Q: What is the target?

A: AlkB from Pseudomonadota, an alpha-ketoglutarate-dependent dioxygenase. The site spans strands and loops, mixing hydrophobic side chains with many lysines and arginines. All structures and binding effects here are computed, not measured.

Q: Here is the target sequence: MFYRYVGLQGGGLLRDKELKMQSLFTSQELVKLNLPGADVRYQEHLEFGRSAGEIFDDLVRQISWKHEDITIHGKTFKQPRLTAWYGDPGMSYTYSGLSLAPLAWPALLLELKRKVEEVTQQTYNSALLNQYRGHRDSVGFHADDEPELGRNPTIASLSFGETREFVLKPKRGRPGQTTRLPLASGSLLVMAGETQQNWLHGVEKLNAPCGGRVNITFRNIVGQRRGRFAR

The starting binder, an 88-residue minibinder, is: SNYDKFEKLHEKAYDKLAEKLKESSDPEDQELYEFMQVDDIYDKMPYLVDAAISYGTDDDDAFKKMSQEELMDLIKGVLKEQLEKAKQ

Backbone model:
């Protein structure tokens, strides 16, 4: 049945129960999106026993954020976001000729990881964190399709802070249309199946100022041999 | 969107570069031409080229100031870099 919120448009109140039913359905379970050749599921809110705003503030303060360089065609740039990489001990990864090792899990990330593992019934040994400090921070279109992730990886993405659009775009020749998903604070997005084979994803720069967003991308790295990270 | 406009210009420059490399007698150019046909390369090239243009500037229209030949040269440079990575 609708659930009418105070301050919505001057329409009637007849749909309040329907709005409430839709909101409860969306916020209480992973819902599969209708995207051809993809398994993408979204839950608007996960409960952690603390507010999403508190978790966002803790992530900004406690994570060891870096402003990393990227080199493209002989030119070096600052990436338009901050990043951090955490994971199980003994893991290493080579990127652009550098051997990278993740930081050890802090208690905050273990707390979030346990909940995500419970909801998705998957284990994850790695988390790549991105901070979009404001409206001009972004990530370009890419897929999480490195060999070290294995075939058909499950990728679980938690978001906190500003709602930003997550843009899914079919690879050339694949069915589907560009789809824009507003990823709310406290939400979980899960990409699985053939999603990374058929779709690209990204977060675009915006023109209007906005607050910061933190994304935590949980992955299961299945190999310790040389490979390339998604950008 | 601005990215959609860039993607169209990139596609035109990419196809024109492919035509030129296909007609070349240089073995390196033929190797690049074949590499351009790989689906994974085709899919990620617009992103890499956009990053090369945009990551050092707040000018969202920087790509519009490039000629087609400048864009083709950048695409060729990025392709060579990707080909070398694929050989490792």
């Amino acid at each position: 049945m609708f659930y009418r919120y105070v301050g919505l448009q001057g329409g009637g109140l007849l749909r309040d129960k329907e709005l409430k039913m839709q909101s409860l359905f969306t916020s209480q379970e992973l819902v599969k999106l209708n995207l051809p050749g993809a398994d993408v599921r979204y839950q608007e809110h996960l409960e952690f026993g603390r507010s999403a705003g508190e978790i966002f503030d803790d992530l900004v303060r406690q994570i060891s954020w870096k402003h990393e360089d990227i080199t493209i065609h002989g030119k070096t740039f600052k990436q338009p976001r901050l990043t951090a990489w955490y994971g199980d001990p003994g893991m290493s990864y080579t990127y652009s000729g550098l051997s990278l090792a993740p930081l050890a899990w802090p208690a905050l990330l273990l707390e979030l990881k346990r909940k995500v593992e419970e909801v998705t019934q998957q284990t994850y040994n790695s988390a790549l964190l991105n901070q979009y400090r404001g409206h001009r921070d972004s990530v370009g279109f890419h897929a999480d399709d490195e060999p070290e992730l294995g075939r058909n990886p499950t990728i679980a993405s938690l978001s906190f802070g500003e709602t930003r659009e997550f843009v899914l775009k079919p690879k050339r020749g694949r069915p589907g249309q560009t789809t824009r998903l507003p990823l709310a604070s406290g939400s979980l997005l899960v990409m699985a199946g053939e999603t990374q084979q058929n779709w690209l994803h990204g977060v675009e720069k915006l023109n209007a100022p906005c607050g910061g967003r933190v994304n935590i991308t949980f992955r299961n790295i299945v190999g310790q041999r040389r490979g390339r990270f998604a950008r | 969107s601005n990215y959609d406009k860039f993607e169209k210009l990139h596609e035109k420059a990419y196809d024109k570069l492919a035509e030129k490399l296909k007609e070349s007698s240089d073995p390196e150019d033929q190797e690049l031409y074949e590499f351009m046909q790989v689906d994974d390369i085709y899919d990620k090239m617009p992103y890499l080229v956009d990053a090369a243009i945009s990551y050092g500037t707040d000018d969202d229209d920087a790509f519009k100031k490039m000629s087609q030949e400048e864009l083709m040269d950048l695409i060729k440079g990025v392709l060579k870099e990707q080909l070398e990575k694929a050989k490792q």

How do they meet?

A: In the model, binder Ala52 and Tyr55 cover target Ile70, Ile72, Phe77 and Pro80, while binder Tyr47 lies against target Gly140 and Phe141. Binder Asp4 and Glu7 form salt bridges with target Lys169.

Q: Are the binder mutations Asp4→Ser and Tyr47→His harmful or helpful together?

A: Very harmful, the prediction says. No reliable pose emerges. Serine cannot keep the salt bridge to target Lys169, and histidine offers target Phe141 a smaller ring, so either could be responsible.

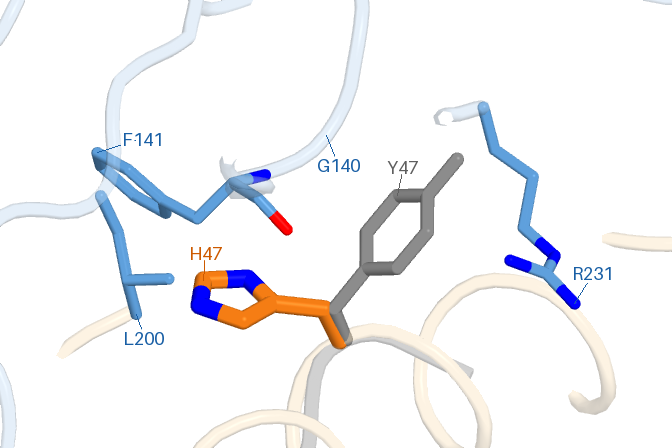
Tyr47→His overlaid on the parent pose near target Gly140 and Phe141, with the old side chain gray, the new one orange and target residues blue. In every panel, a dashed line is a polar contact in that particular model; the description keeps to bonds found in a majority of the models.

Q: What should Tyr47→Leu with Gln82→Arg do to binding?

A: Probably weaken it greatly, and the model finds no dependable placement. Binder Gln82 has no stable contact to lose, so suspicion falls on removing the flat ring beside target Gly140 and Phe141.

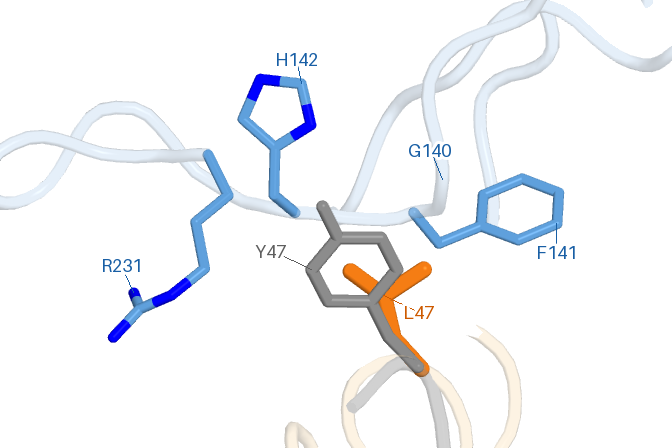
Tyr47→Leu overlaid on the parent pose near target Gly140, Phe141 and His142.

Q: After Asp43→Phe and Ala52→Gly, does the binder bind more or less avidly?

A: Far less avidly, it is predicted, with no trustworthy pose. Phenylalanine removes an acid beside target Lys171. Glycine removes the methyl touching target Ile72 and may loosen the binder's third helix.

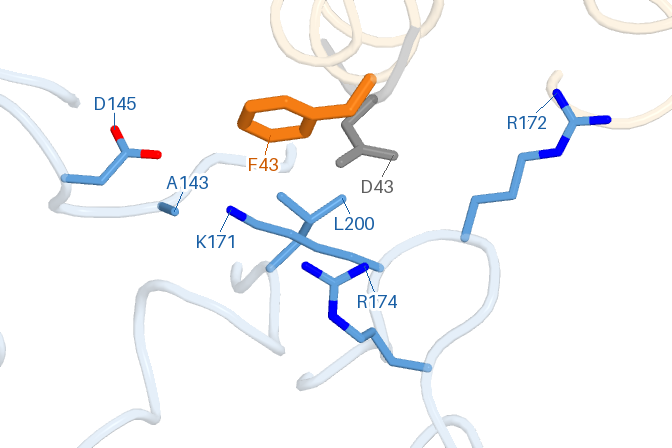
Asp43→Phe near target Lys171, Arg172 and Leu200.

Q: Do Glu81→Ser and Ala86→Ser give the target a stronger partner than the parent sequence?

A: No, a much weaker one in the model, which cannot settle on a pose. Binder Glu81 hydrogen-bonds to the backbone of target His73, and serine may be too short. Binder Ala86 has no lasting contact.

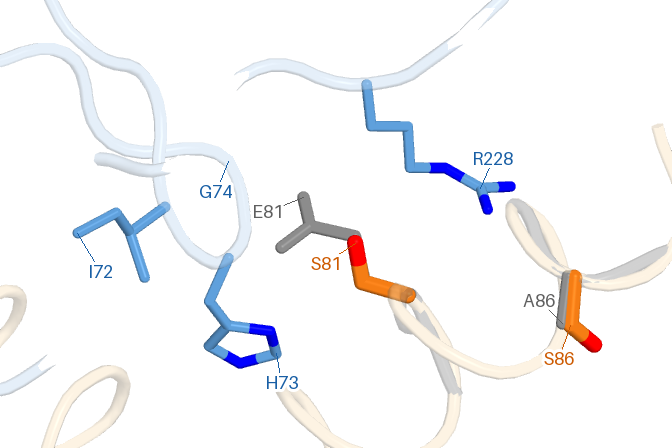
Glu81→Ser and Ala86→Ser overlaid on the parent pose, with target Ile72, His73 and Gly74.

Q: Is Tyr47→Lys with Ala52→Leu harmful or helpful?

A: Strongly harmful, by prediction, and the placement is uncertain. Lysine trades the ring against target Phe141 for a positive charge at an already basic site. Leucine's effect beside target Ile72 cannot be separated from that.

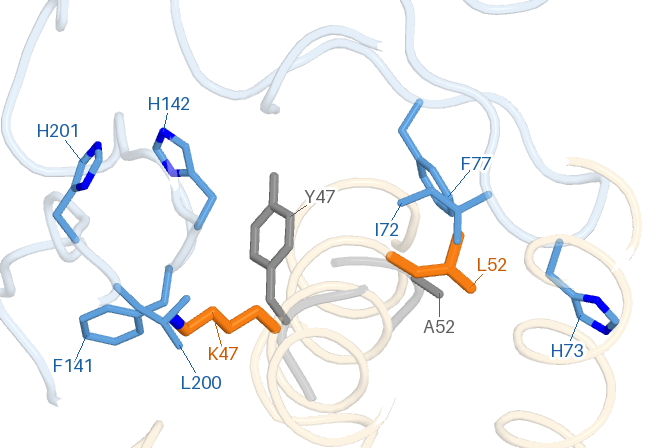
Tyr47→Lys and Ala52→Leu overlaid on the parent pose near target Ile72, Phe77 and Phe141.

Q: What would you expect from Glu7→Arg with Tyr47→Arg?

A: Probably much weaker binding, with no credible pose. The salt bridge to target Lys169 would become a repulsion, and the ring at binder position 47 is gone as well.

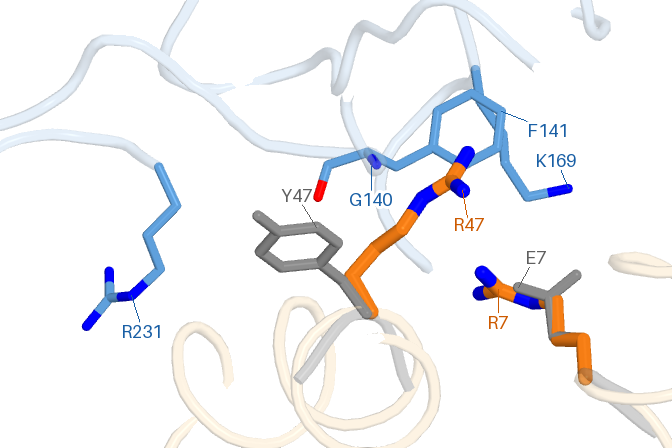
Tyr47→Arg and Glu7→Arg overlaid on the parent pose near target Phe141 and Lys169.

Q: After Asp43→Glu and Ala52→Tyr, is binding more or less avid?

A: Far more avid, the model suggests. Where alanine reaches only target Ile72, Tyr52 also meets His73, Lys75 and Phe77, plausibly filling an underused patch. The longer Glu43 stays against target Lys171 and adds a hydrogen bond to the Arg172 backbone. Some contacts disappear, including binder Tyr42's hydrogen bond to target Arg172. Neither mutation can take sole credit, and both enter the parent sequence.

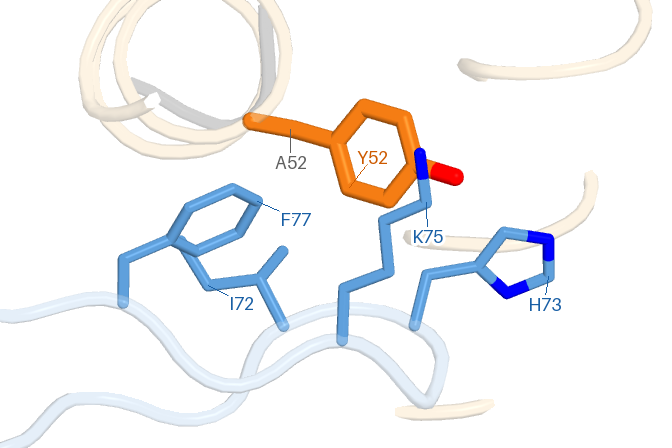
Ala52→Tyr with target Ile72, His73, Lys75 and Phe77.

Q: Do Ala51→Glu and Ser54→Glu make a stronger partner?

A: No, a far weaker one is predicted. The small originals graze target Ile72 and Lys205. The glutamates come near target Arg81 and Lys205 without forming salt bridges, and the binder shifts. There may be too little room for them.

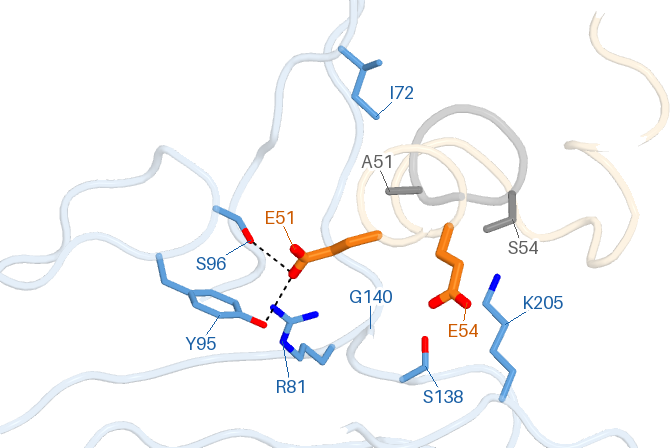
Ala51→Glu and Ser54→Glu near target Ile72, Arg81, Ser138 and Lys205.

Q: Is Tyr47→His with Glu81→Asn harmful or helpful?

A: Very harmful, as computed. His47 exchanges contact with target Gly140 for contact with Phe141, including a backbone hydrogen bond. The shorter Asn81 touches target His73 but loses the hydrogen bond to its backbone and the contact with Ile72. New polar bonds elsewhere apparently fail to compensate.

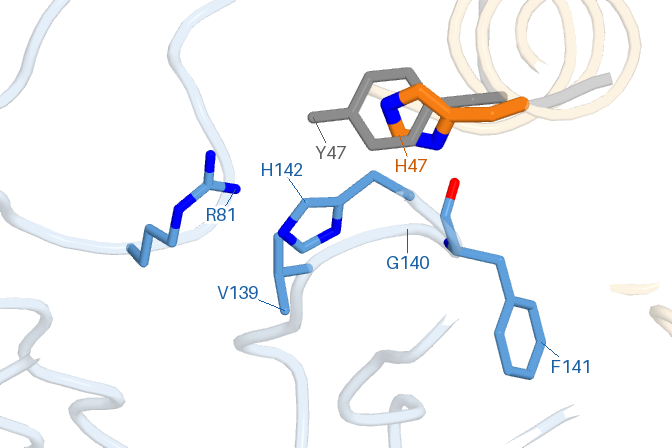
Tyr47→His with target Gly140, Phe141 and His142.

Q: What should Asp40→Gly with Met45→Ile do?

A: Probably strengthen binding. Binder Asp40 sits close to target Asp145, so glycine plausibly relieves a repulsion. Neither methionine nor isoleucine holds a contact at position 45. Target Arg172 gains a salt bridge from binder Asp15 and recovers the hydrogen bond from binder Tyr42. The parent sequence takes both mutations.

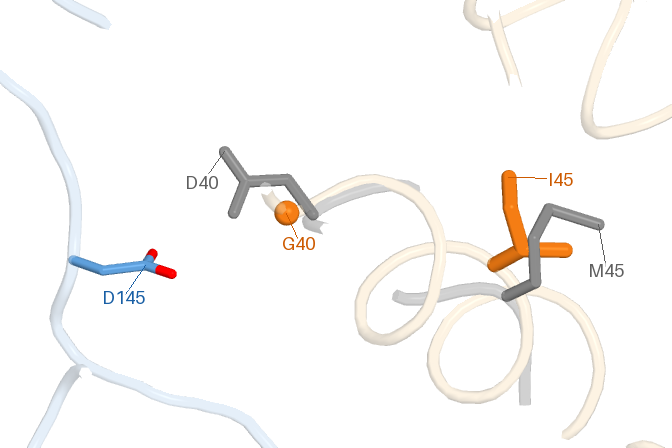
Asp40→Gly and Met45→Ile, with target Asp145.

Q: After Tyr47→Met and Tyr52→Glu, is binding more or less avid?

A: Much less avid, in the prediction. Met47 keeps target Gly140 and His142 and adds Phe141, while Glu52 loses target His73 but forms a salt bridge with Lys75. The contacts alone explain little, though flat rings may fit these surfaces better than flexible chains.

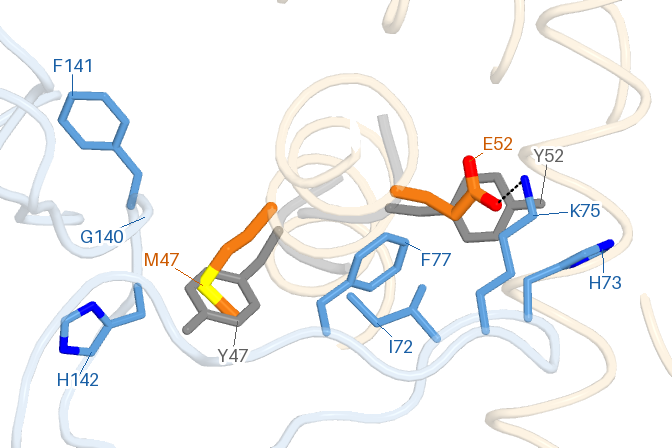
Tyr52→Glu and Tyr47→Met near target His73, Lys75, Phe77, Gly140 and His142.

Q: Do Tyr55→Phe and Gly77→Phe make a stronger partner?

A: No, a far weaker modelled one. The binder moves, taking its ring at 55 from target Ile70, Phe77 and Pro80 to Arg81 and Val139. Binder position 77 only brushes target His73 before and after, but its new bulk could force the move.

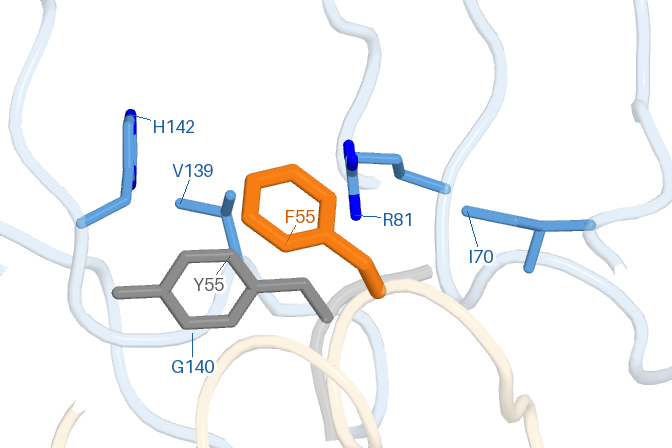
Tyr55→Phe, with the parent binder overlaid on the new pose near target Ile70, Arg81 and Val139.

Q: Is Glu43→Lys with Tyr55→Leu harmful or helpful?

A: Severely harmful, the calculation suggests, leaving no reliable pose. Lysine would put a like charge beside target Lys171, and leucine may cover target Ile70, Phe77 and Pro80 less well than a ring.

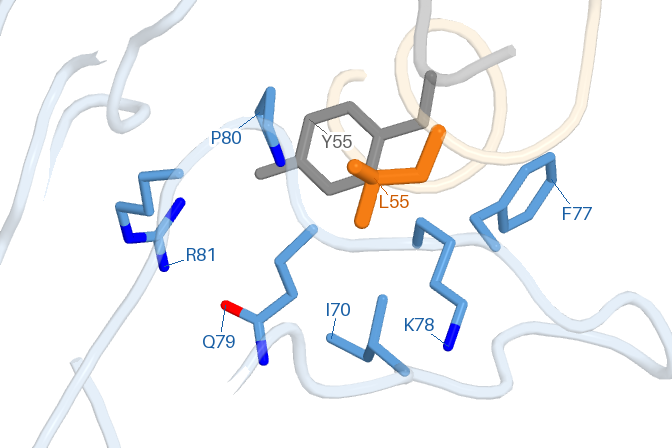
Tyr55→Leu overlaid on the parent pose near target Ile70, Phe77 and Pro80.

Q: What would you expect from Glu11→Ala with Glu43→Phe?

A: Probably much weaker binding. Ala11 loses glutamate's contact with target Arg172, and Phe43 leaves target Lys171 for Lys169 and the stretch from Gly173 to Pro175. The shifted binder loses its Asp4 and Asp15 salt bridges, which may account for the drop.

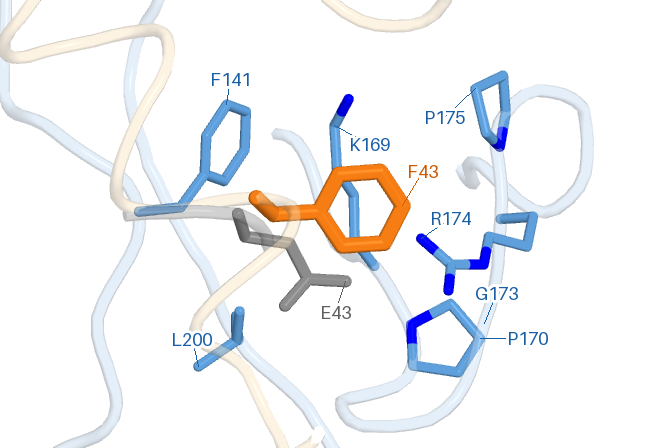
Glu43→Phe, with the parent binder overlaid on the new pose near target Lys169, Pro175 and Leu200.

Q: After Tyr55→Arg and Asp60→Trp, is binding more or less avid?

A: Less avid, the model indicates. Arg55 keeps target Phe77 and Pro80 and hydrogen-bonds to the Lys78 backbone, but loses Ile70. Trp60 gives up the salt bridge to target Arg136 and finds no replacement. Both losses may matter.

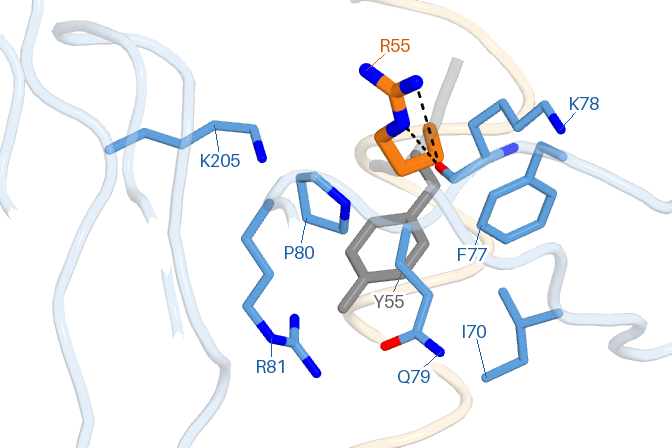
Tyr55→Arg with target Ile70, Phe77, Lys78 and Pro80.

Q: Do Glu43→Tyr and Asp50→Asn make a stronger partner?

A: No, a roughly equivalent one by prediction, so the parent sequence stays. Tyr43 keeps target Lys171 and Leu200 and hydrogen-bonds to the Arg172 backbone, suggesting that an acid is not essential here. Binder position 50 has no stable contact either way.

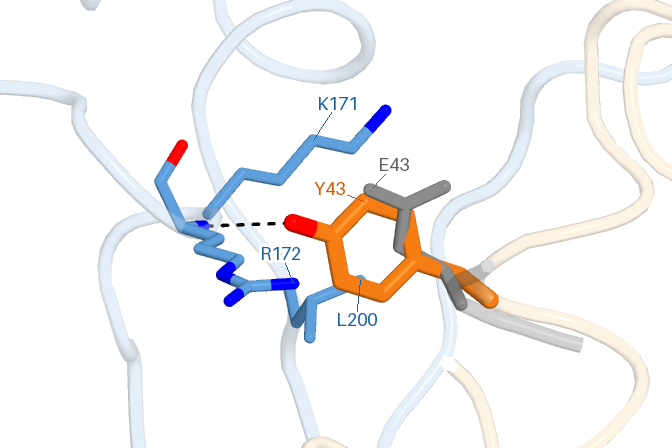
Glu43→Tyr with target Lys171, Arg172 and Leu200.

Q: Is Tyr3→Val with Thr57→Tyr harmful or helpful?

A: Harmful, as modelled. Val3 retains target Phe141 but trades Lys169 for Glu204, perhaps covering less surface than the ring. Tyr57 loses threonine's glancing contact with target Lys205.

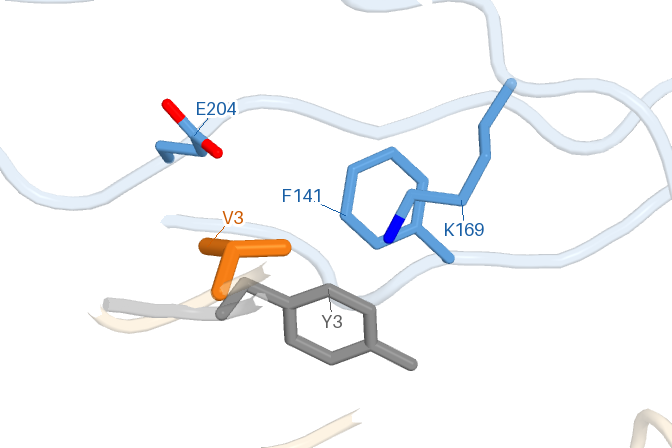
Tyr3→Val with target Phe141, Lys169 and Glu204.

Q: What should Glu7→Ala with Tyr55→Phe do?

A: Probably nothing, and neither is kept. Ala7 loses its salt bridge to target Lys169, which binder Asp4 still serves. Phe55 keeps target Ile70, Phe77 and Pro80, so the hydroxyl looks dispensable. That points to Gly77→Phe, or the combination, as the earlier cause of trouble.

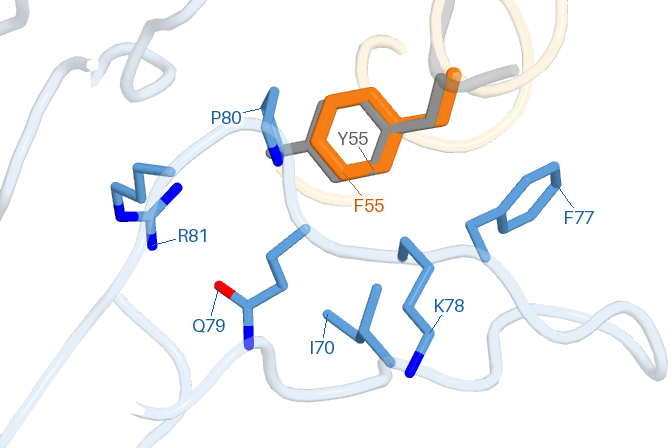
Tyr55→Phe with target Ile70, Phe77 and Pro80.

Q: Which design is best overall?

A: The one carrying Asp40→Gly, Asp43→Glu, Met45→Ile and Ala52→Tyr. It is predicted to bind far better than the start, with a confidently modelled interface.

Its sequence is: SNYDKFEKLHEKAYDKLAEKLKESSDPEDQELYEFMQVDGIYEKIPYLVDAYISYGTDDDDAFKKMSQEELMDLIKGVLKEQLEKAKQ

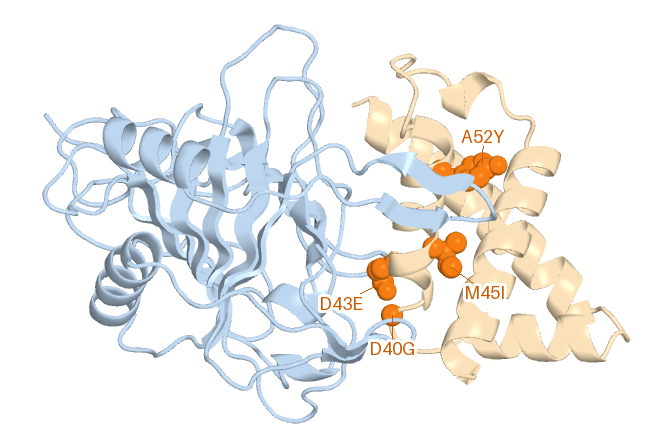
The final complex, with the target pale blue, the binder pale orange and side chains that differ from the start as orange spheres.

Q: What does this target want from a binder?

A: The predictions favor aromatic rings in the binder's middle: Tyr52 against target Ile72, His73, Lys75 and Phe77, tyrosine or phenylalanine at 55 against target Ile70, Phe77 and Pro80, and Tyr47 against target Gly140 and His142. Binder Tyr3 adds a ring at target Phe141.

Around these, they favor well-placed acids: binder Asp4 at target Lys169, Asp15 at Arg172, Asp60 at Arg136, and Glu81 at the His73 backbone. Binder position 43 accepts glutamate or tyrosine.

They disfavor replacing Tyr47, placing an acid near target Asp145, facing target lysines with positive charges, and enlarging binder positions 51, 54 and 77. Because every variant pairs two mutations, these preferences for single positions remain inferences.